# Fitting a nanobody to a loop on a four-helix bundle

How does a binder hold a surface where charged side chains, exposed backbone and small nonpolar patches lie side by side? Each polar group it covers gives up water and needs a partner in return. That is the problem posed by a loop and its neighboring helices on our target, a bacterial four-helix bundle protein.

Target sequence: MAATYQDLKVWQLAMDMVAHVYRCTATFPKQEMYGLTSQMRRSAVSVPSNIAEGKRRFSRKELVQYLFRARGSLLELETQILIGRRLGYLDDTEGKRLTSLTSEVGRLLNGLVNSFQSQLKP

Starting nanobody: QGQLVESGGGLVQPGGSLRLSCADAGSTSEIRAMGWYRQAPGKERELVARIFIFGSTNYADFVKGRFTISRDNAKSTLYLQMNSLKPEDTAMYYCAKLGLVPSGEVKQYWGQGTRVTVSA

Structure prediction before any mutation:
């Protein structure tokens, strides 16, 4: 039995990132409930969800595919954070914290992808 | 040069009212949001209220309906009506704006602050 995905640092940090996204988007204008707020929350949740799904795969190739999906969702979230900043929905403190969290999740995610990709090469 | 100048602070008894004003003398950017923040001695600056360009507002939980943020676009002035003041509201109050600059970035500009003291 492999260790659970909950032991992965990248998953733990991604869960923290989700919590901060929810906190920040709770202060967005109510008109965004089904717009940017919803989109950012969906993108944020997808990151740890895809990490967890990949960790449960028996194949390292499949695992890497799920990590790519997580990275795609993270990149989508990064753009949505920039949109929120540009619209004035996030102040400097909120924006910098979210950017720092997404950057760190990205670094950890890239490291994990690189590690498993090197194991797939001859 | 964004210059924000706050006024209206002072000494007031608990239960009293004050109206803070923030004049935006030099608007060089498209305003996205404006807000009031406060900082008590030894504490970090915290959001009190925010108004977005299209009129939506957001208030910190501790406000509990006691304060009202508003903006007079014709006068380029942001207001904070503060009612039912408590000693816990004693702080330096700062005006801030989030403006879109020509580079496409949003920058946050601060005033110098106005002091509010609530004491018996």
């Amino acid at each position: 039995m492999a260790a659970t995905y909950q032991d992965l640092k990248v998953w733990q940090l991604a869960m923290d990132m989700v919590a901060h996204v929810y906190r920040c988007t709770a202060t967005f204008p109510k008109q965004e409930m089904y717009g940017l707020t919803s989109q950012m929350r969906r993108s944020a949740v997808s990151v740890p969800s895809n990490i967890a799904e990949g960790k449960r795969r028996f194949s390292r190739k499949e695992l890497v595919q799920y990590l790519f999906r997580a990275r795609g969702s993270l990149l989508e979230l990064e753009t949505q954070i920039l949109i929120g900043r540009r619209l004035g929905y996030l102040d400097d403190t909120e924006g910098k914290r979210l950017t720092s969290l997404t950057s760190e999740v990205g670094r950890l995610l890239n490291g994990l992808v690189n590690s498993f990709q090197s194991q797939l090469k001859p | 040069q964004g210059q924000l100048v706050e006024s209206g602070g002072g000494l007031v008894q608990p239960g009293g009212s004050l109206r803070l004003s923030c004049a935006d003398a030099g608007s060089t950017s498209e305003i996205r949001a404006m807000g009031w923040y406060r900082q008590a001695p030894g504490k970090e600056r915290e959001l009190v209220a925010r108004i977005f360009i299209f009129g939506s507002t957001n208030y910190a939980d501790f406000v509990k309906g006691r304060f009202t943020i508003s903006r007079d676009n014709a006068k380029s002035t942001l207001y904070l009506q503060m009612n039912s003041l408590k000693p816990e509201d004693t702080a330096m109050y700062y005006c801030a704006k989030l403006g879109l600059v020509p580079s496409g970035e949003v920058k946050q500009y601060w005033g110098q602050g106005t002091r509010v003291t609530v004491s018996a």

All structures and outcomes here are computed predictions of the interface, untested by experiment. Numbering is sequential along each chain and follows no antibody scheme.

In the starting model, the binder's CDR1 meets target residues Arg86 to Gly88. CDR2 reaches Thr27, Pro29, Gln31, Tyr89, Asp91 and Glu94, while CDR3 lies along the stretch from Arg85 to Asp92. Each candidate is built on the best design so far, called the reference, and compared with it.

## CDR2 and CDR3 around the target loop

What happens with R50I/F52Y, a pair of substitutions in the binder's CDR2?

Result: The candidate comes out far behind in the prediction. Binder Arg50 hydrogen-bonds to the backbone of target Tyr89 and forms salt bridges with Asp91 and Glu94, which isoleucine's side chain cannot do. The candidate cannot be placed reliably on the target, so the blame cannot be divided.

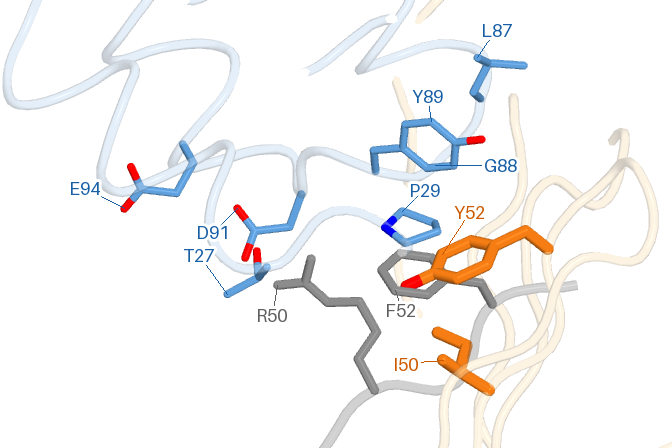
R50I/F52Y near target Pro29, Tyr89, Asp91 and Glu94, with old side chains gray, new ones orange and target residues blue. Here and below, any dashes link polar atoms that lie close in one sampled model; some don't hold up in repeat predictions, and the text doesn't count them.

And if F52Y is paired with V106F in CDR3?

Result: Computed binding again drops steeply, with no dependable pose. In the reference, binder Phe52 rests on target Pro29 and Tyr89, and binder Val106 on target Arg85 and Arg86. Either the added hydroxyl or the larger ring might crowd its site.

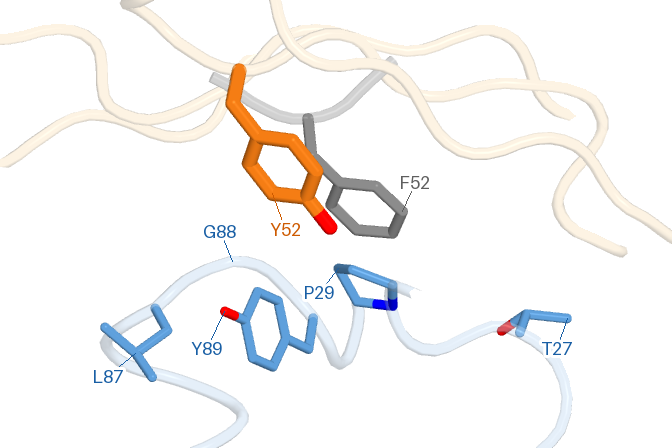
F52Y beside target Pro29 and Tyr89.

What do you expect from R50N/L100E, in CDR2 and CDR3?

Result: This pair is expected to hurt badly. Asparagine lacks the charge and reach of binder Arg50, whereas binder Leu100 only grazes target Arg86. That makes position 50 the likelier cause, though there is no trustworthy pose to inspect.

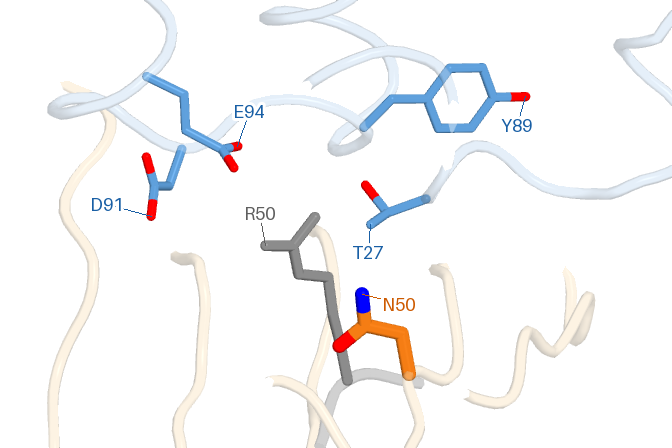
R50N with target Tyr89, Asp91 and Glu94.

How about N58Y/G99V, which enlarges a residue in each of those loops?

Result: It comes out ahead in the prediction and becomes the reference. Binder Tyr58 lies against target Thr27, as asparagine did, and its ring may cover the threonine more fully. Position 99 has no lasting target contact before or after, but valine could stiffen CDR3, so either substitution may contribute.

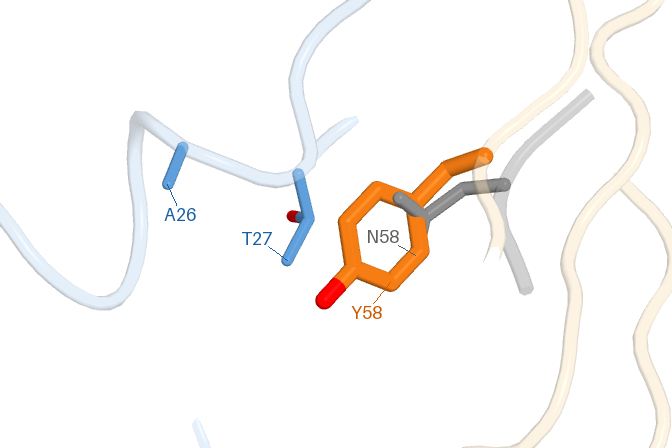
N58Y next to target Ala26 and Thr27.

What if F52L/L100V trims two nonpolar side chains?

Result: Computed binding is about level, and the reference stays. Binder Leu52 covers target Pro29 and Tyr89 as phenylalanine did, and position 100 still just brushes Arg86. Elsewhere, binder Arg50 gains a hydrogen bond to target Thr27, perhaps offsetting lost contacts with Gln31, Leu87 and Asp91.

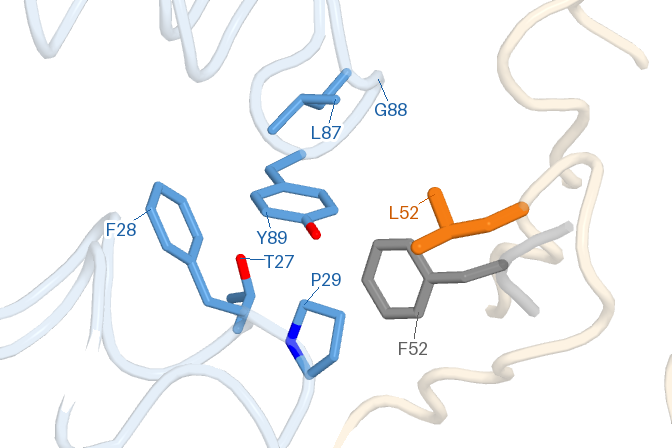
F52L beside target Pro29 and Tyr89.

## CDR1 and its neighboring loops

Where does R32I/L98P, in CDR1 and CDR3, leave us?

Result: Far behind in the prediction, without a reliable pose. In the reference, binder Arg32 lies on target Leu87 and Gly88, and binder Leu98 on target Gly88 and Asp91. Isoleucine has less reach than arginine, and proline may distort the base of CDR3.

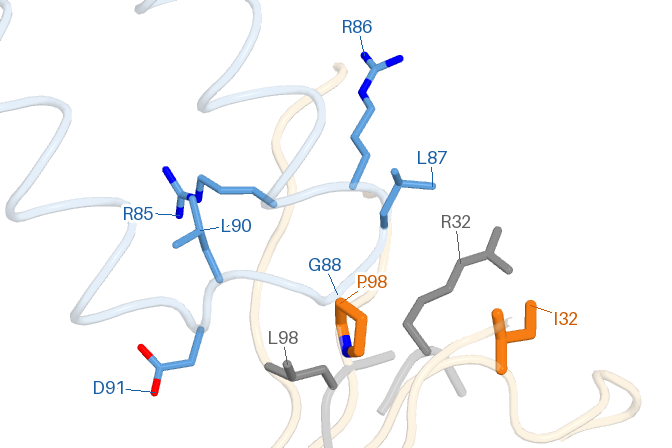
R32I/L98P around target Leu87, Gly88 and Asp91.

What would E30G/V101L do in the same two loops?

Result: Computed binding goes up, and both substitutions are carried forward. Neither position steadily touches the target before or after, and contacts with target Gln31 and Arg85 are lost elsewhere. The contacts do not explain this gain.

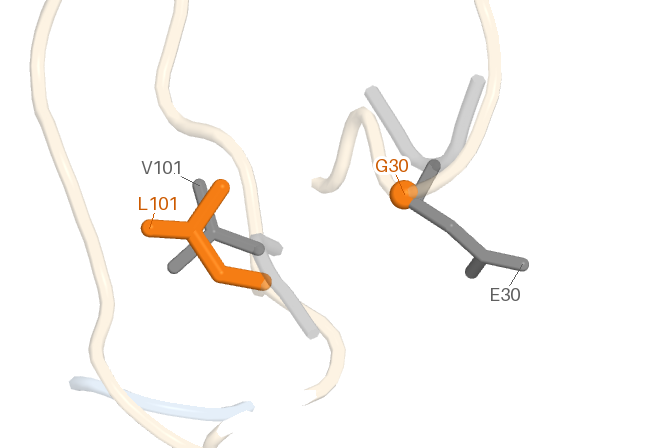
E30G/V101L, with no target residue near enough to be drawn.

How does F52L/F54D fare, replacing two aromatic rings in CDR2?

Result: The pair is expected to help, and it joins the reference. Binder Leu52 keeps the packing on target Pro29 and Tyr89. Binder Phe54 had no steady partner, but Asp54 accepts a hydrogen bond from target Gln31, a plausible though unisolated source of the gain. Binder Ala33 and Val106 also gain contacts with target Gly88 and Arg85 respectively, while binder Arg50 loses its salt bridge to Asp91.

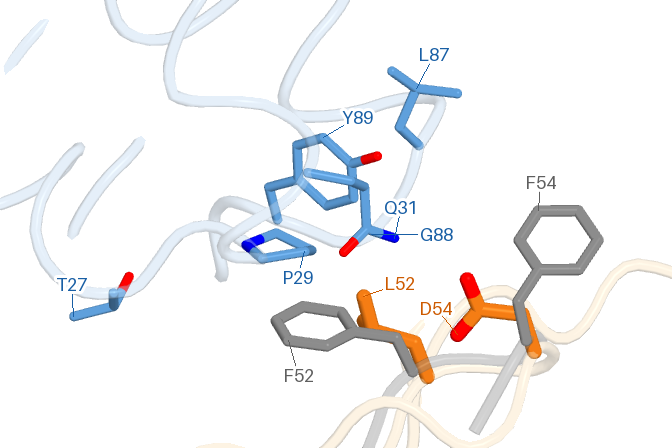
F52L/F54D with target Pro29, Gln31 and Tyr89.

What follows from R32L/V106N, in CDR1 and CDR3?

Result: Computed binding falls sharply. Binder Leu32 lies along target Arg86 to Gly88 but lacks arginine's hydrogen bond to the Arg86 backbone. Binder Asn106 bonds to the backbone of target Arg85 but gives up valine's packing. Contacts with target Gln31, Gly88 and Glu94 disappear elsewhere, suggesting a wider disturbance.

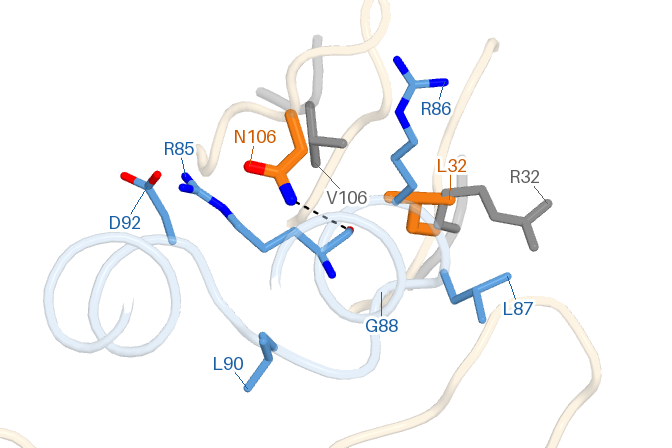
R32L/V106N along target Arg85, Arg86, Leu87 and Gly88.

## The CDR2 face over Thr27 and Pro29

Which way does A33S/Y58I, in CDR1 and CDR2, move the prediction?

Result: The candidate comes out behind. Binder Ser33 only skims target Gly88, where alanine sat closely, and binder Ile58 still meets target Thr27, though without a broad ring. Hydrogen bonds from binder Arg50 and Asp54 are lost too. Either substitution might loosen the fit.

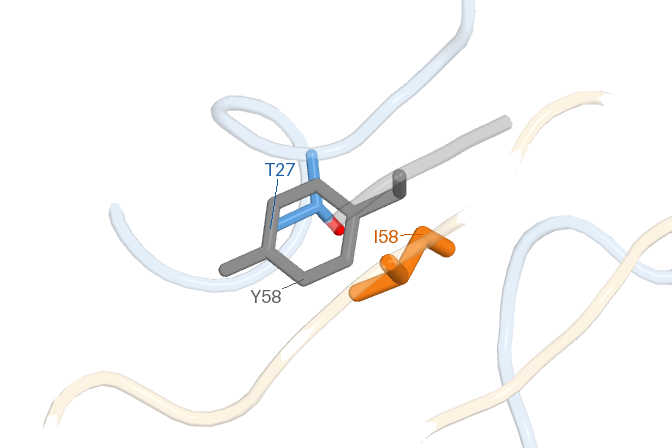
Y58I against target Thr27.

What about R50K/L52I, two swaps of like for like in CDR2?

Result: Predicted binding is essentially unchanged, so the reference stands. Binder Lys50 lacks the salt bridge to target Glu94, but keeps hydrogen bonds to Thr27 and the Tyr89 backbone and engages Thr27 further. Binder Ile52 retains target Tyr89 while leaving Pro29. The gains and losses may cancel.

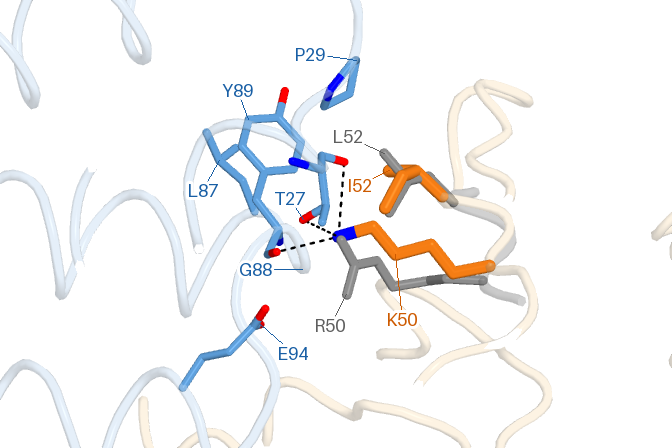
R50K/L52I among target Thr27, Pro29, Tyr89 and Glu94.

And L52F/I53R, which restores a ring to CDR2 and adds a charge beside it?

Result: It draws roughly level in the prediction and is not kept. Binder Phe52 covers the same target residues as leucine, and position 53 has no steady partner either way. Binder Arg50 trades its bond to target Thr27 for a salt bridge with Asp91. Position 52 seems to accept several nonpolar shapes.

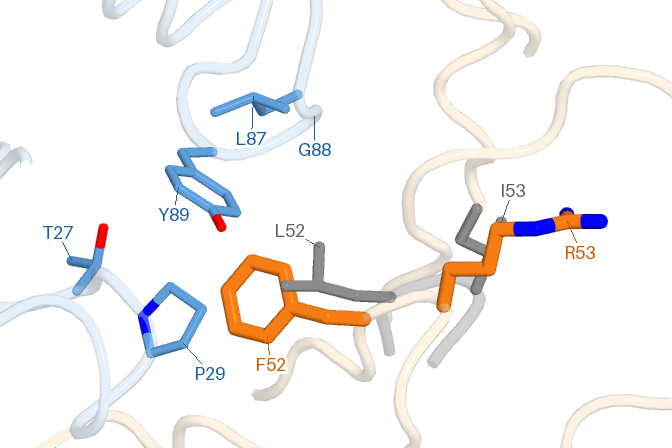
L52F/I53R near target Pro29 and Tyr89.

## The stretch from Arg86 to Asp92

What do the new CDR3 charges of L98D/Q108K bring?

Result: They are expected to hurt greatly, and no convincing pose emerges. Binder Gln108 hydrogen-bonds to the backbone of target Asp92, an acid that lysine might seem to suit. Aspartate at 98, however, replaces leucine's packing with a negative charge near target Asp91, so repulsion is one possible cause.

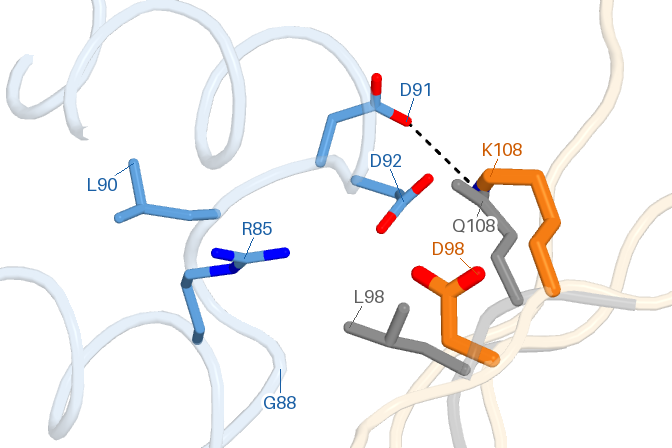
L98D/Q108K facing target Gly88, Asp91 and Asp92.

Suppose R32Y/Q108H puts rings into CDR1 and CDR3: what then?

Result: Computed binding goes far down. Binder Arg32 and Gln108 reach the target backbone at Arg86 and Asp92 with flexible side chains. Stiffer rings may miss those hydrogen bonds, but the pose is too uncertain to tell.

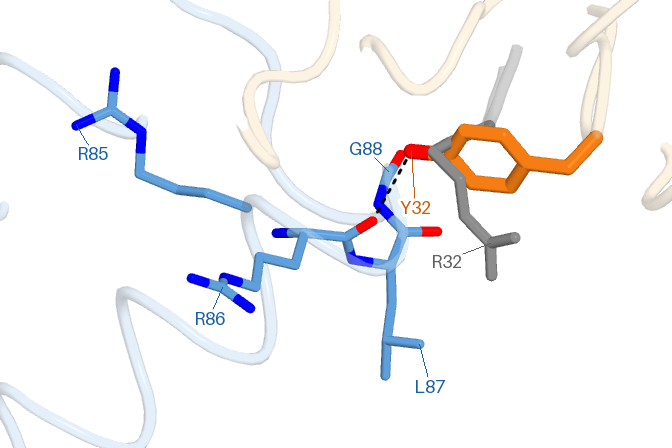
R32Y beside target Arg86, Leu87 and Gly88.

## The contacts around Thr27

How would you judge R50Y/Y58P, both in CDR2?

Result: The prediction puts it far behind, with no secure placement. Tyrosine removes the charge that binder Arg50 offers target Glu94. Proline removes the ring over target Thr27 and may also disrupt the binder's strand.

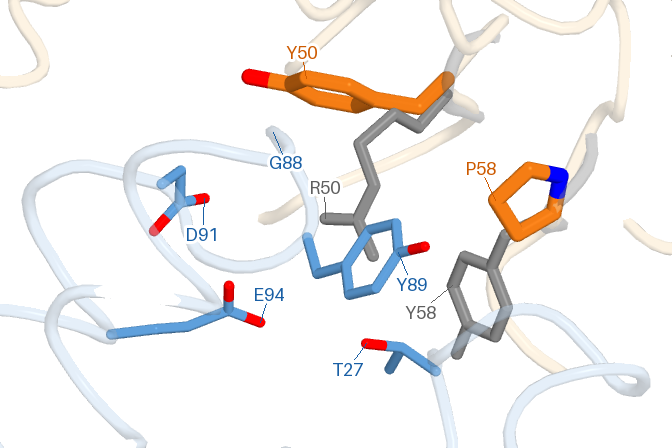
R50Y/Y58P laid onto the earlier design's pose, near target Thr27, Tyr89 and Glu94.

What of Y58V/L100I, which puts beta-branched residues in CDR2 and CDR3?

Result: Computed binding goes down by a large margin. Binder Val58 still touches target Thr27, and binder Ile100 settles against Arg86. Salt bridges form with target Asp91 and Arg97, yet hydrogen bonds to Thr27 and Gln31 vanish, as in the Ile58 candidate. Tyr58 may therefore help position CDR2, although the contacts hardly explain so large a drop.

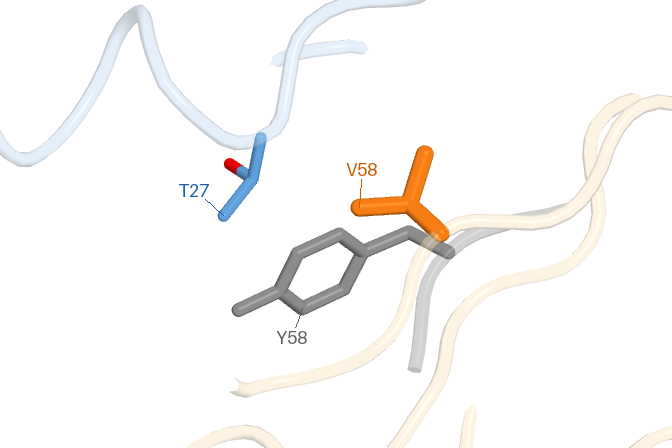
Y58V against target Thr27.

## The whole interface

The best design carries E30G/F52L/F54D/N58Y/G99V/V101L. It comes out far ahead of the start in the prediction, and its interface is modelled with moderate confidence.

Its sequence: QGQLVESGGGLVQPGGSLRLSCADAGSTSGIRAMGWYRQAPGKERELVARILIDGSTYYADFVKGRFTISRDNAKSTLYLQMNSLKPEDTAMYYCAKLVLLPSGEVKQYWGQGTRVTVSA

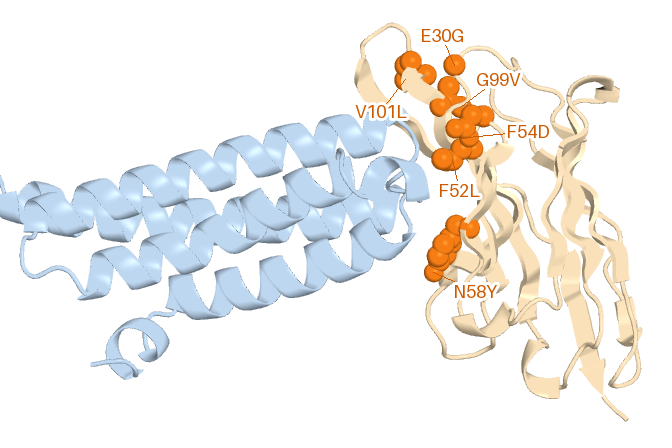
The final complex, with the target pale blue, the binder pale orange and side chains that differ from the start as orange spheres.

So what does this target want? Because substitutions came in pairs, preferences at single positions are inferences. The predictions favor hydrogen bonds to the target's exposed backbone, supplied by binder Arg32, Arg50 and Gln108 and by the main chain at Gly104 and Val106. Position 50 appears to need a long, positive donor, either arginine or lysine. Binder Asp54 and framework Tyr37 add polar partners for target Gln31 and Asp91.

Around these bonds, the predictions favor close packing: alanine at binder position 33, leucine, phenylalanine or isoleucine at 52, tyrosine at 58, leucine at 98 and valine at 106. They disfavor candidates that remove the charge at 32 or 50, put tyrosine at 52, lose the ring at 58, bring proline or an acid to 98, or replace Val106 or Gln108.